Designing an antibody Fv against a DUF1883 domain-containing protein from Myxococcota

Target sequence: MSDSVFKIECGPLSSVVVEMIGSAANVLVVDWNNLQNYRRGGTVRHLGGFYKQSPAVFRPGAGDWYVIVNSTGRTRASVSVRG

Starting Fv, numbered sequentially along each chain: VH: DVQLQESGPSLVKPSQTLSLTCSVTGDSVSSNEWSWIRKFPGNRLEYMGFVLQGGTTGYNPSLKSRISITRDTSKNQYYLDLNSVTTEDTATYYCANQDYEYWGQGTLVTVSA VL: DIVLTQSPATLSVTPGNSVSLSCRASQSVGELLHWYQQKSHESPRLLIKYASQSVSGIPSRFSGSGSGTDFTLSINSVETEDFGMYFCQQIYSSSVTFGGGTKLEIK

A model of the two together, with the target as the first chain:
């Protein structure tokens, strides 16, 4: 029932690594426009979904990306970019 | 009920760093996205940047080399630092939340020798 | 950056009449446009979000329309407390920008 949102910058071959401690969470990777759609309750084009285990790993391609971590319990998340 | 209040100096000399504080009550500073916006003489508004719930930031490209937005969750505050100011940075500075429904009252900062 | 051009720069109106304020974007912003009112010595006040969505606590005489590049804020039966500046804002780009404003003043 809480969101954590992170901005990251990726190169073409970068990996996004989301490490979580605590409850399972939805982890979504979106561009700016889909972050706005998420916030207004619209249709969201995203990577990711529901994760019970850490880490969640993504390769979204080059650009600015936003990682949304949404949990009904207590989840601490850290987000890093590798490559 | 969320309330925001800007504080900091009203006068800054050219080449110095302008440092402002936004104090947040009624919400946790880590639970929302927070922004700085400024209004120049002549009623022009400029978006300066944001800090996200996770602590990462985004900045207006025109300010990118001079701006820093940080926060302190223990004090429930977030901050603006603007380096190397000139008289063109004279403006009223506002803090605001992600939906822009809550704004501080604004603080006028004059940059003058 | 996406430029928002507001017209007219100043609009004089007799209370009780209706007005429309224009905001035009230099490229499509979809529906990702907000409207604000700012009275003298006050902070901006969000009136309309996402081009046409109402905001809690805002009188129903304020409404928004448009998408893409052309947007309109309408005020039906202007009241004396409505005089002040009006700004549009796009959030389509992460480089968020505001329009130059329209001043609504008593005729």
């Amino acid at each position: 029932m809480s969101d954590s949102v992170f901005k990251i910058e990726c190169g073409p071959l970068s990996s996004v690594v989301v490490e979580m401690i605590g409850s399972a969470a939805n982890v979504l990777v979106v561009d700016w426009n889909n972050l706005q759609n998420y916030r207004r309750g619209g249709t969201v084009r995203h990577l990711g979904g529901f994760y019970k285990q850490s880490p969640a790993v993504f390769r979204p391609g080059a650009g600015d990306w936003y990682v949304i971590v949404n949990s009904t319990g207590r989840t601490r998340a850290s987000v890093s970019v590798r490559g | 009920d969320v309330q925001l209040q800007e504080s900091g100096p009203s006068l800054v000399k050219p080449s110095q760093t302008l440092s402002l504080t936004c104090s947040v009550t009624g919400d946790s500073v880590s639970s929302n996205e927070w922004s700085w916006i400024r209004k120049f003489p002549g009623n022009r508004l400029e978006y300066m940047g944001f800090v996200l719930q996770g602590g990462t930031t985004g900045y207006n490209p025109s300010l990118k080399s001079r701006i820093s937005i940080t926060r302190d969750t223990s004090k429930n505050q977030y901050y603006l630092d603007l380096n190397s100011v000139t008289t063109e940075d004279t403006a009223t500075y506002y803090c605001a939340n992600q939906d822009y429904e809550y704004w501080g009252q604004g603080t006028l900062v004059t940059v003058s020798a | 950056d996406i430029v928002l051009t507001q017209s007219p720069a100043t609009l004089s109106v007799t209370p009780g009449n209706s007005v429309s304020l224009s905001c035009r974007a230099s490229q499509s912003v979809g529906e990702l446009l907000h409207w604000y009112q700012q009275k003298s010595h006050e902070s901006p006040r969000l009136l309309i979000k996402y081009a046409s969505q109402s905001v809690s606590g805002i009188p129903s005489r304020f409404s928004g329309s448009g998408s893409g590049t052309d947007f309109t804020l309408s005020i039906n039966s202007v009241e004396t407390e409505d005089f002040g500046m009006y700004f549009c804002q796009q959030i389509y780009s992460s480089s968020v920008t505001f329009g130059g404003g329209t001043k609504l003043e008593i005729k």

Nothing here is measured in a lab: the structures are computed, and each effect is judged from a predicted interface.

Q: Is heavy L52G/light S94Y predicted to impair binding to the target?

A: Yes, severely. In the template (the best design so far, here the starting Fv), heavy L52 in CDR-H2 rests against target V5, F6, K7 and Y66, and light S94 in CDR-L3 against target W32. The variant cannot be placed reliably. Glycine removes a hydrophobic side chain and tyrosine adds bulk, so either could be responsible.

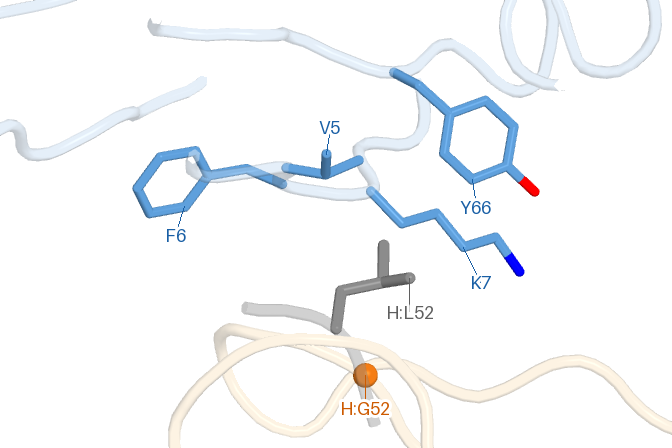
Heavy L52G near target V5, F6, K7 and Y66, with the old side chain gray, the new one orange and target residues blue. These views use one predicted model apiece and draw its polar contacts as dashes; a bond that most other predictions lack is treated as absent in the text.

Q: State whether heavy T56L is favourable or unfavourable for predicted binding.

A: Strongly unfavourable. Heavy T56 in CDR-H2 lies against target K7 and hydrogen-bonds to its backbone. Leucine is larger and has no hydroxyl to offer, which may be why no dependable binding arrangement emerges.

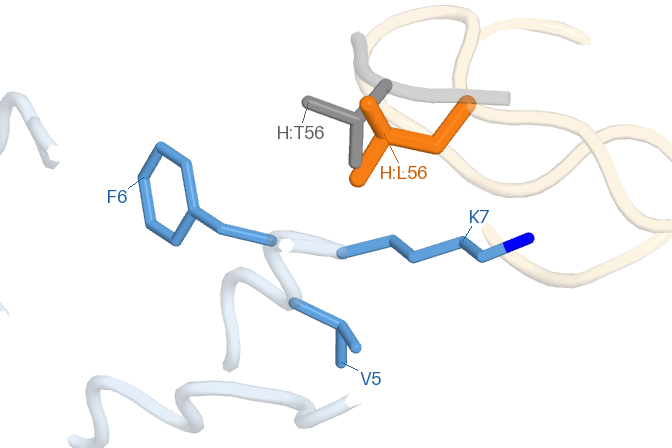
Heavy T56L beside target V5, F6 and K7.

Q: What is the computed verdict on light S94I?

A: Highly detrimental. Serine touches target W32, but with isoleucine the model cannot settle on a complex. A greasy side chain might seem a natural partner for tryptophan, yet this position apparently suits something more polar or unbranched at its base.

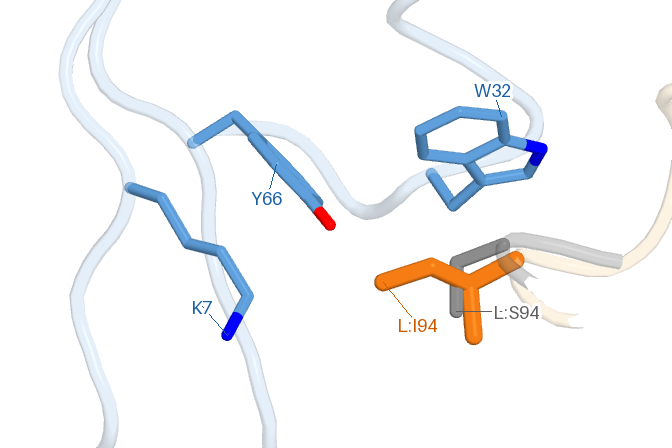
Light S94I with target K7, W32 and Y66.

Q: Does heavy F50A/L52F reduce modelled binding?

A: Yes, greatly. Heavy F50 in CDR-H2 leans on target W32, next to heavy L52 and its hydrophobic patch. The variant's placement is uncertain. Alanine may leave a gap and phenylalanine may crowd the patch, but the two effects cannot be separated.

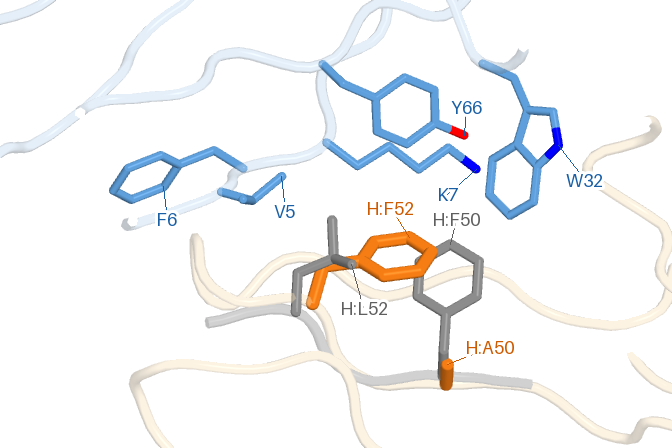
Heavy F50A/L52F laid onto the template's pose, with target V5, F6, K7, W32 and Y66.

Q: Can the light L32F variant out-bind the template in the prediction?

A: No, it falls far short. Light L32 in CDR-L1 fits against Q36 and R40 on a target helix. Phenylalanine is also hydrophobic, yet gives no trustworthy complex, suggesting that a rigid ring is the wrong size or shape here.

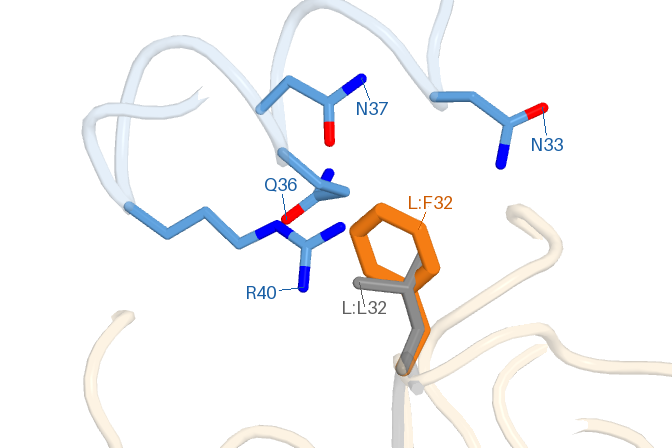
Light L32F overlaid on the template's pose, with target N33, Q36, N37 and R40.

Q: Is light E31D expected to impair binding?

A: No, it improves predicted binding, and this design becomes the template. Both acids form a salt bridge from CDR-L1 to target R40, so the contacts alone do not explain the gain. The shorter aspartate may give up less flexibility to make that bridge.

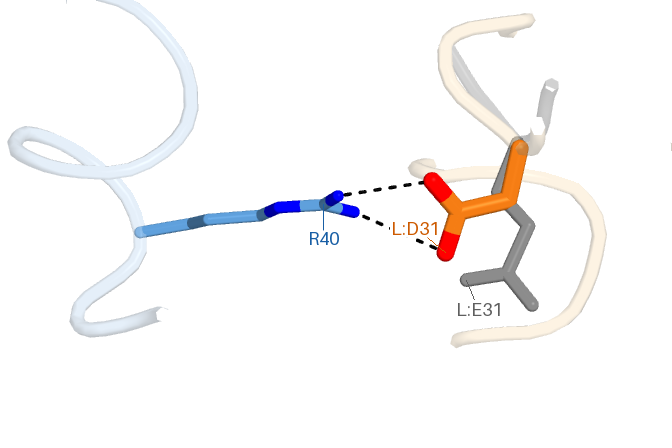
Light E31D next to target R40.

Q: Is heavy Q53E/light V96I favourable or unfavourable for modelled binding?

A: Favourable, and both changes are carried forward. Heavy E53 in CDR-H2 keeps glutamine's contact with target S4 and V5 and adds a salt bridge to target R39. In CDR-L3, light V96 only grazes target W32, whereas the longer isoleucine settles against it. Either or both could account for the gain.

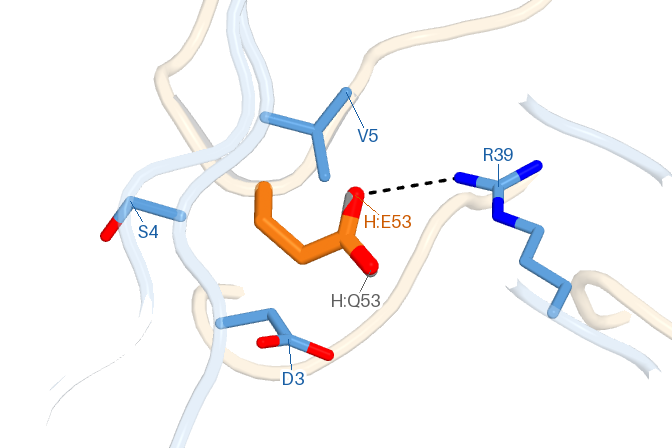
Heavy Q53E with target D3, S4, V5 and R39.

Q: What is the predicted verdict on heavy T56S/light S93K/light S94E?

A: Beneficial, and all three enter the template. Light E94 still touches target W32 and gains a salt bridge to target K7 and a hydrogen bond to target Y66, although it lies near the like charge of target D64. Heavy S56 preserves threonine's contacts with target F6 and K7, including the backbone hydrogen bond. Light 93 only skims target W32, before and after. Elsewhere, heavy E33 loses touch with target R39. The glutamate's new bonds are a plausible source of the gain, but that change is not tested alone.

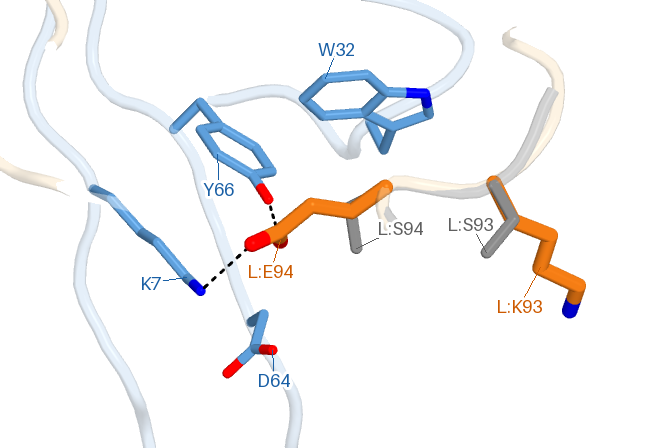
Light S93K/S94E with target K7, W32, D64 and Y66.

Q: Does heavy F50I/heavy L52Y/light E94I reduce computed binding?

A: Yes, sharply, and the model finds no convincing placement. Isoleucine cannot make light E94's polar bonds to target K7 and Y66. Meanwhile, heavy 50 loses the ring that meets target W32, and heavy 52 grows bulkier beside target V5, F6, K7 and Y66. The blame cannot be divided, though isoleucine at light 94 also fares badly by itself in the starting Fv.

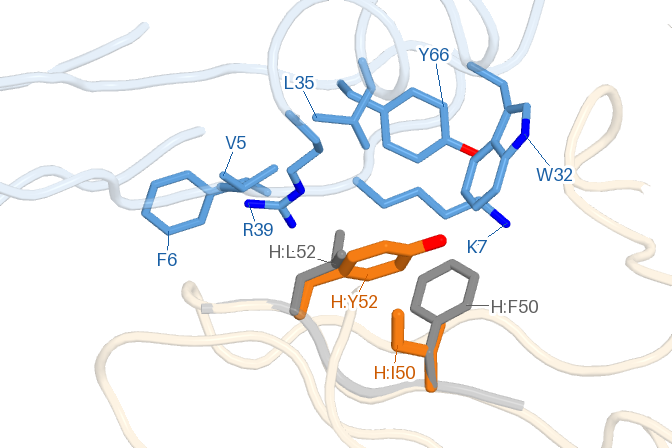
Heavy F50I/L52Y laid onto the template's pose, with target V5, F6, K7, W32, L35, R39 and Y66.

Q: Is the light I91H variant predicted to out-bind the template?

A: No, it falls short. Histidine keeps this CDR-L3 position's backbone hydrogen bond to target W32, but rests on that residue instead of target Q36. Light Y92 loses its backbone hydrogen bond to target N33, and light I96 loses contact with target W32. The ring seems to unsettle the loop, and contacts gained from heavy E33 and Q98 to target R39 do not compensate.

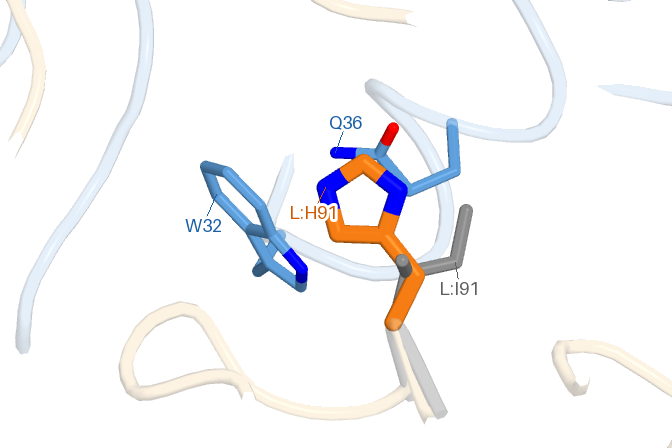
Light I91H beside target W32 and Q36.

Q: Does heavy G54N impair predicted binding?

A: Yes, badly. Heavy G54 in CDR-H2 makes a backbone-to-backbone hydrogen bond with V5 on a target strand. Asparagine loses that bond and touches target F6, while heavy S56 loses its own contact with that residue. Heavy E33 and Q98 gain contacts with target R39, to no avail. Glycine probably permits a close approach or backbone shape that asparagine hinders.

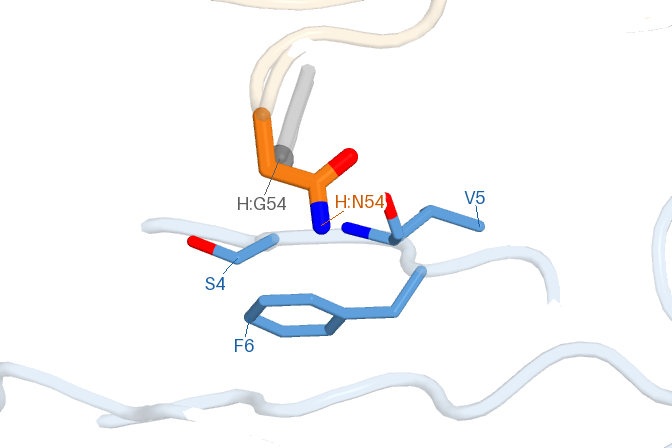
Heavy G54N with target S4, V5 and F6.

Q: State whether heavy G55Y/light I96M is favourable or unfavourable for computed binding.

A: Very unfavourable. Heavy G55 only brushes target V5, and tyrosine finds no lasting contact there. Light M96 meets target W32, as isoleucine does. Heavy L52, however, comes away from target V5, F6 and K7, even as heavy E33 and Q98 gain contacts with target R39. This hints that tyrosine distorts CDR-H2, although methionine may contribute.

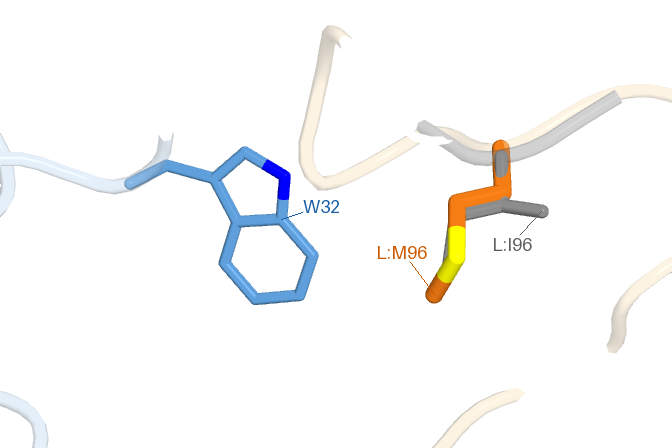
Light I96M next to target W32.

Q: What is the modelled verdict on heavy F50R/light Y50K?

A: Highly detrimental. Heavy R50 keeps contact with target W32 and hydrogen-bonds to target Y66, but brings a positive charge near target K7. Light K50 in CDR-L2 lies against target R40, as tyrosine does, and hydrogen-bonds to the backbone of target G41. Heavy E33, heavy Q98 and light I91 gain contacts with target R39 or R40, yet light D31 loses its salt bridge to target R40. Adding positive charges beside basic residues probably costs more than the new contacts return.

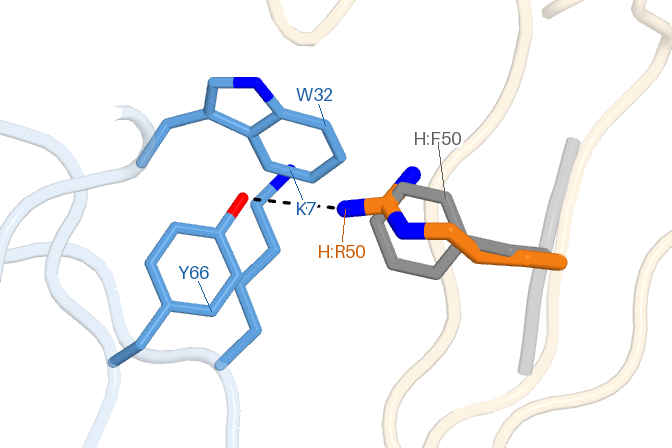
Heavy F50R with target K7, W32 and Y66.

Q: Is light D31E/Y92T expected to reduce binding?

A: Yes, by a wide margin. Light E31 still bridges to target R40, but light T92 loses tyrosine's close fit and backbone hydrogen bond to target N33. The heavy E53 salt bridge to target R39 also goes, as do the contacts of heavy S56 with target F6 and light I96 with target W32. Glutamate is already known to be the poorer predicted choice at light 31, so threonine cannot take all the blame.

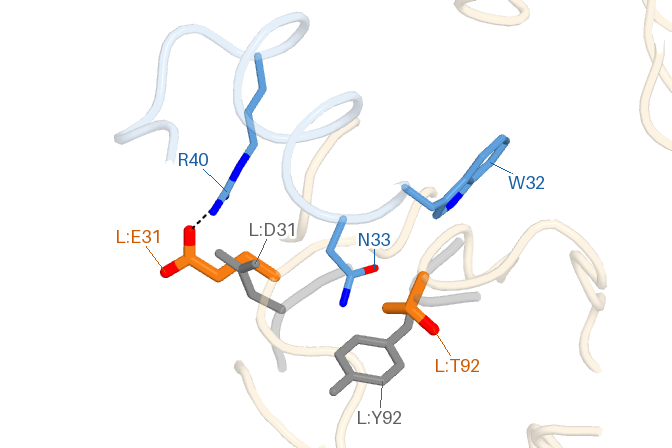
Light D31E/Y92T with target W32, N33 and R40.

Q: Can the heavy G58D variant out-bind the template in the model?

A: No, it falls far short. Heavy G58 in CDR-H2 hardly reaches target K7, whereas aspartate forms a salt bridge with it, and light E94 gains packing against target Y66. These contacts do not explain the loss. Perhaps the position needs glycine's small size, or a second acid competes with light E94 for the same lysine.

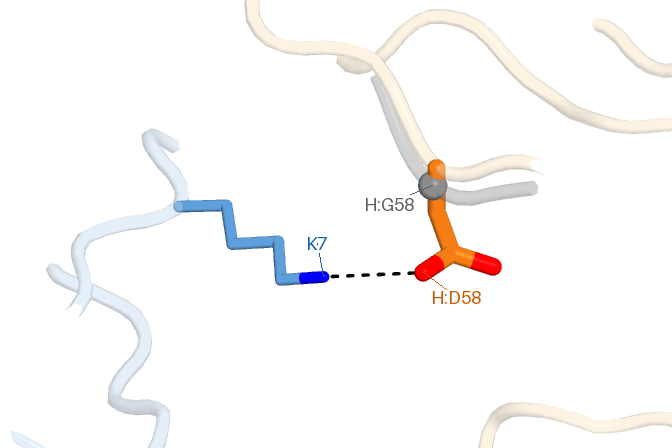
Heavy G58D beside target K7.

The best design carries heavy Q53E/T56S and light E31D/S93K/S94E/V96I. Its interface is confidently modelled, and its predicted binding is far better than that of the starting Fv.

Final sequence: VH: DVQLQESGPSLVKPSQTLSLTCSVTGDSVSSNEWSWIRKFPGNRLEYMGFVLEGGSTGYNPSLKSRISITRDTSKNQYYLDLNSVTTEDTATYYCANQDYEYWGQGTLVTVSA VL: DIVLTQSPATLSVTPGNSVSLSCRASQSVGDLLHWYQQKSHESPRLLIKYASQSVSGIPSRFSGSGSGTDFTLSINSVETEDFGMYFCQQIYKESITFGGGTKLEIK

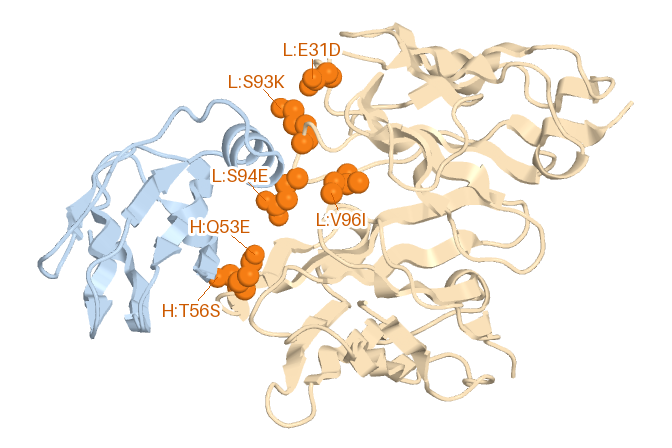
The final complex, with the target pale blue, the binder pale orange and the side chains that differ from the start as orange spheres.

The predictions favour a binder that fits closely to the target's V5 to K7 strand and its W32 to R40 helical face. Along the strand, they favour leucine at heavy 52, glycine at heavy 54 and a small hydroxyl side chain at heavy 56, with glycines best kept at heavy 55 and 58. Around target W32, N33 and Q36, the best design uses aromatic heavy F50 and light Y92 and aliphatic light L32, I91 and I96. Acids meet the target's basic residues: light D31 pairs with R40, heavy E53 with R39 (joined by heavy E33 in the final model), and light E94 with K7.

The predictions disfavour rings at light 32 and 91, hydrophobic side chains at heavy 56 and light 94, and, tested only together, positive charges at heavy 50 and light 50. An extra salt bridge is not enough by itself, as heavy G58D shows. The favoured designs add complementary charge while keeping the existing packing and backbone hydrogen bonds.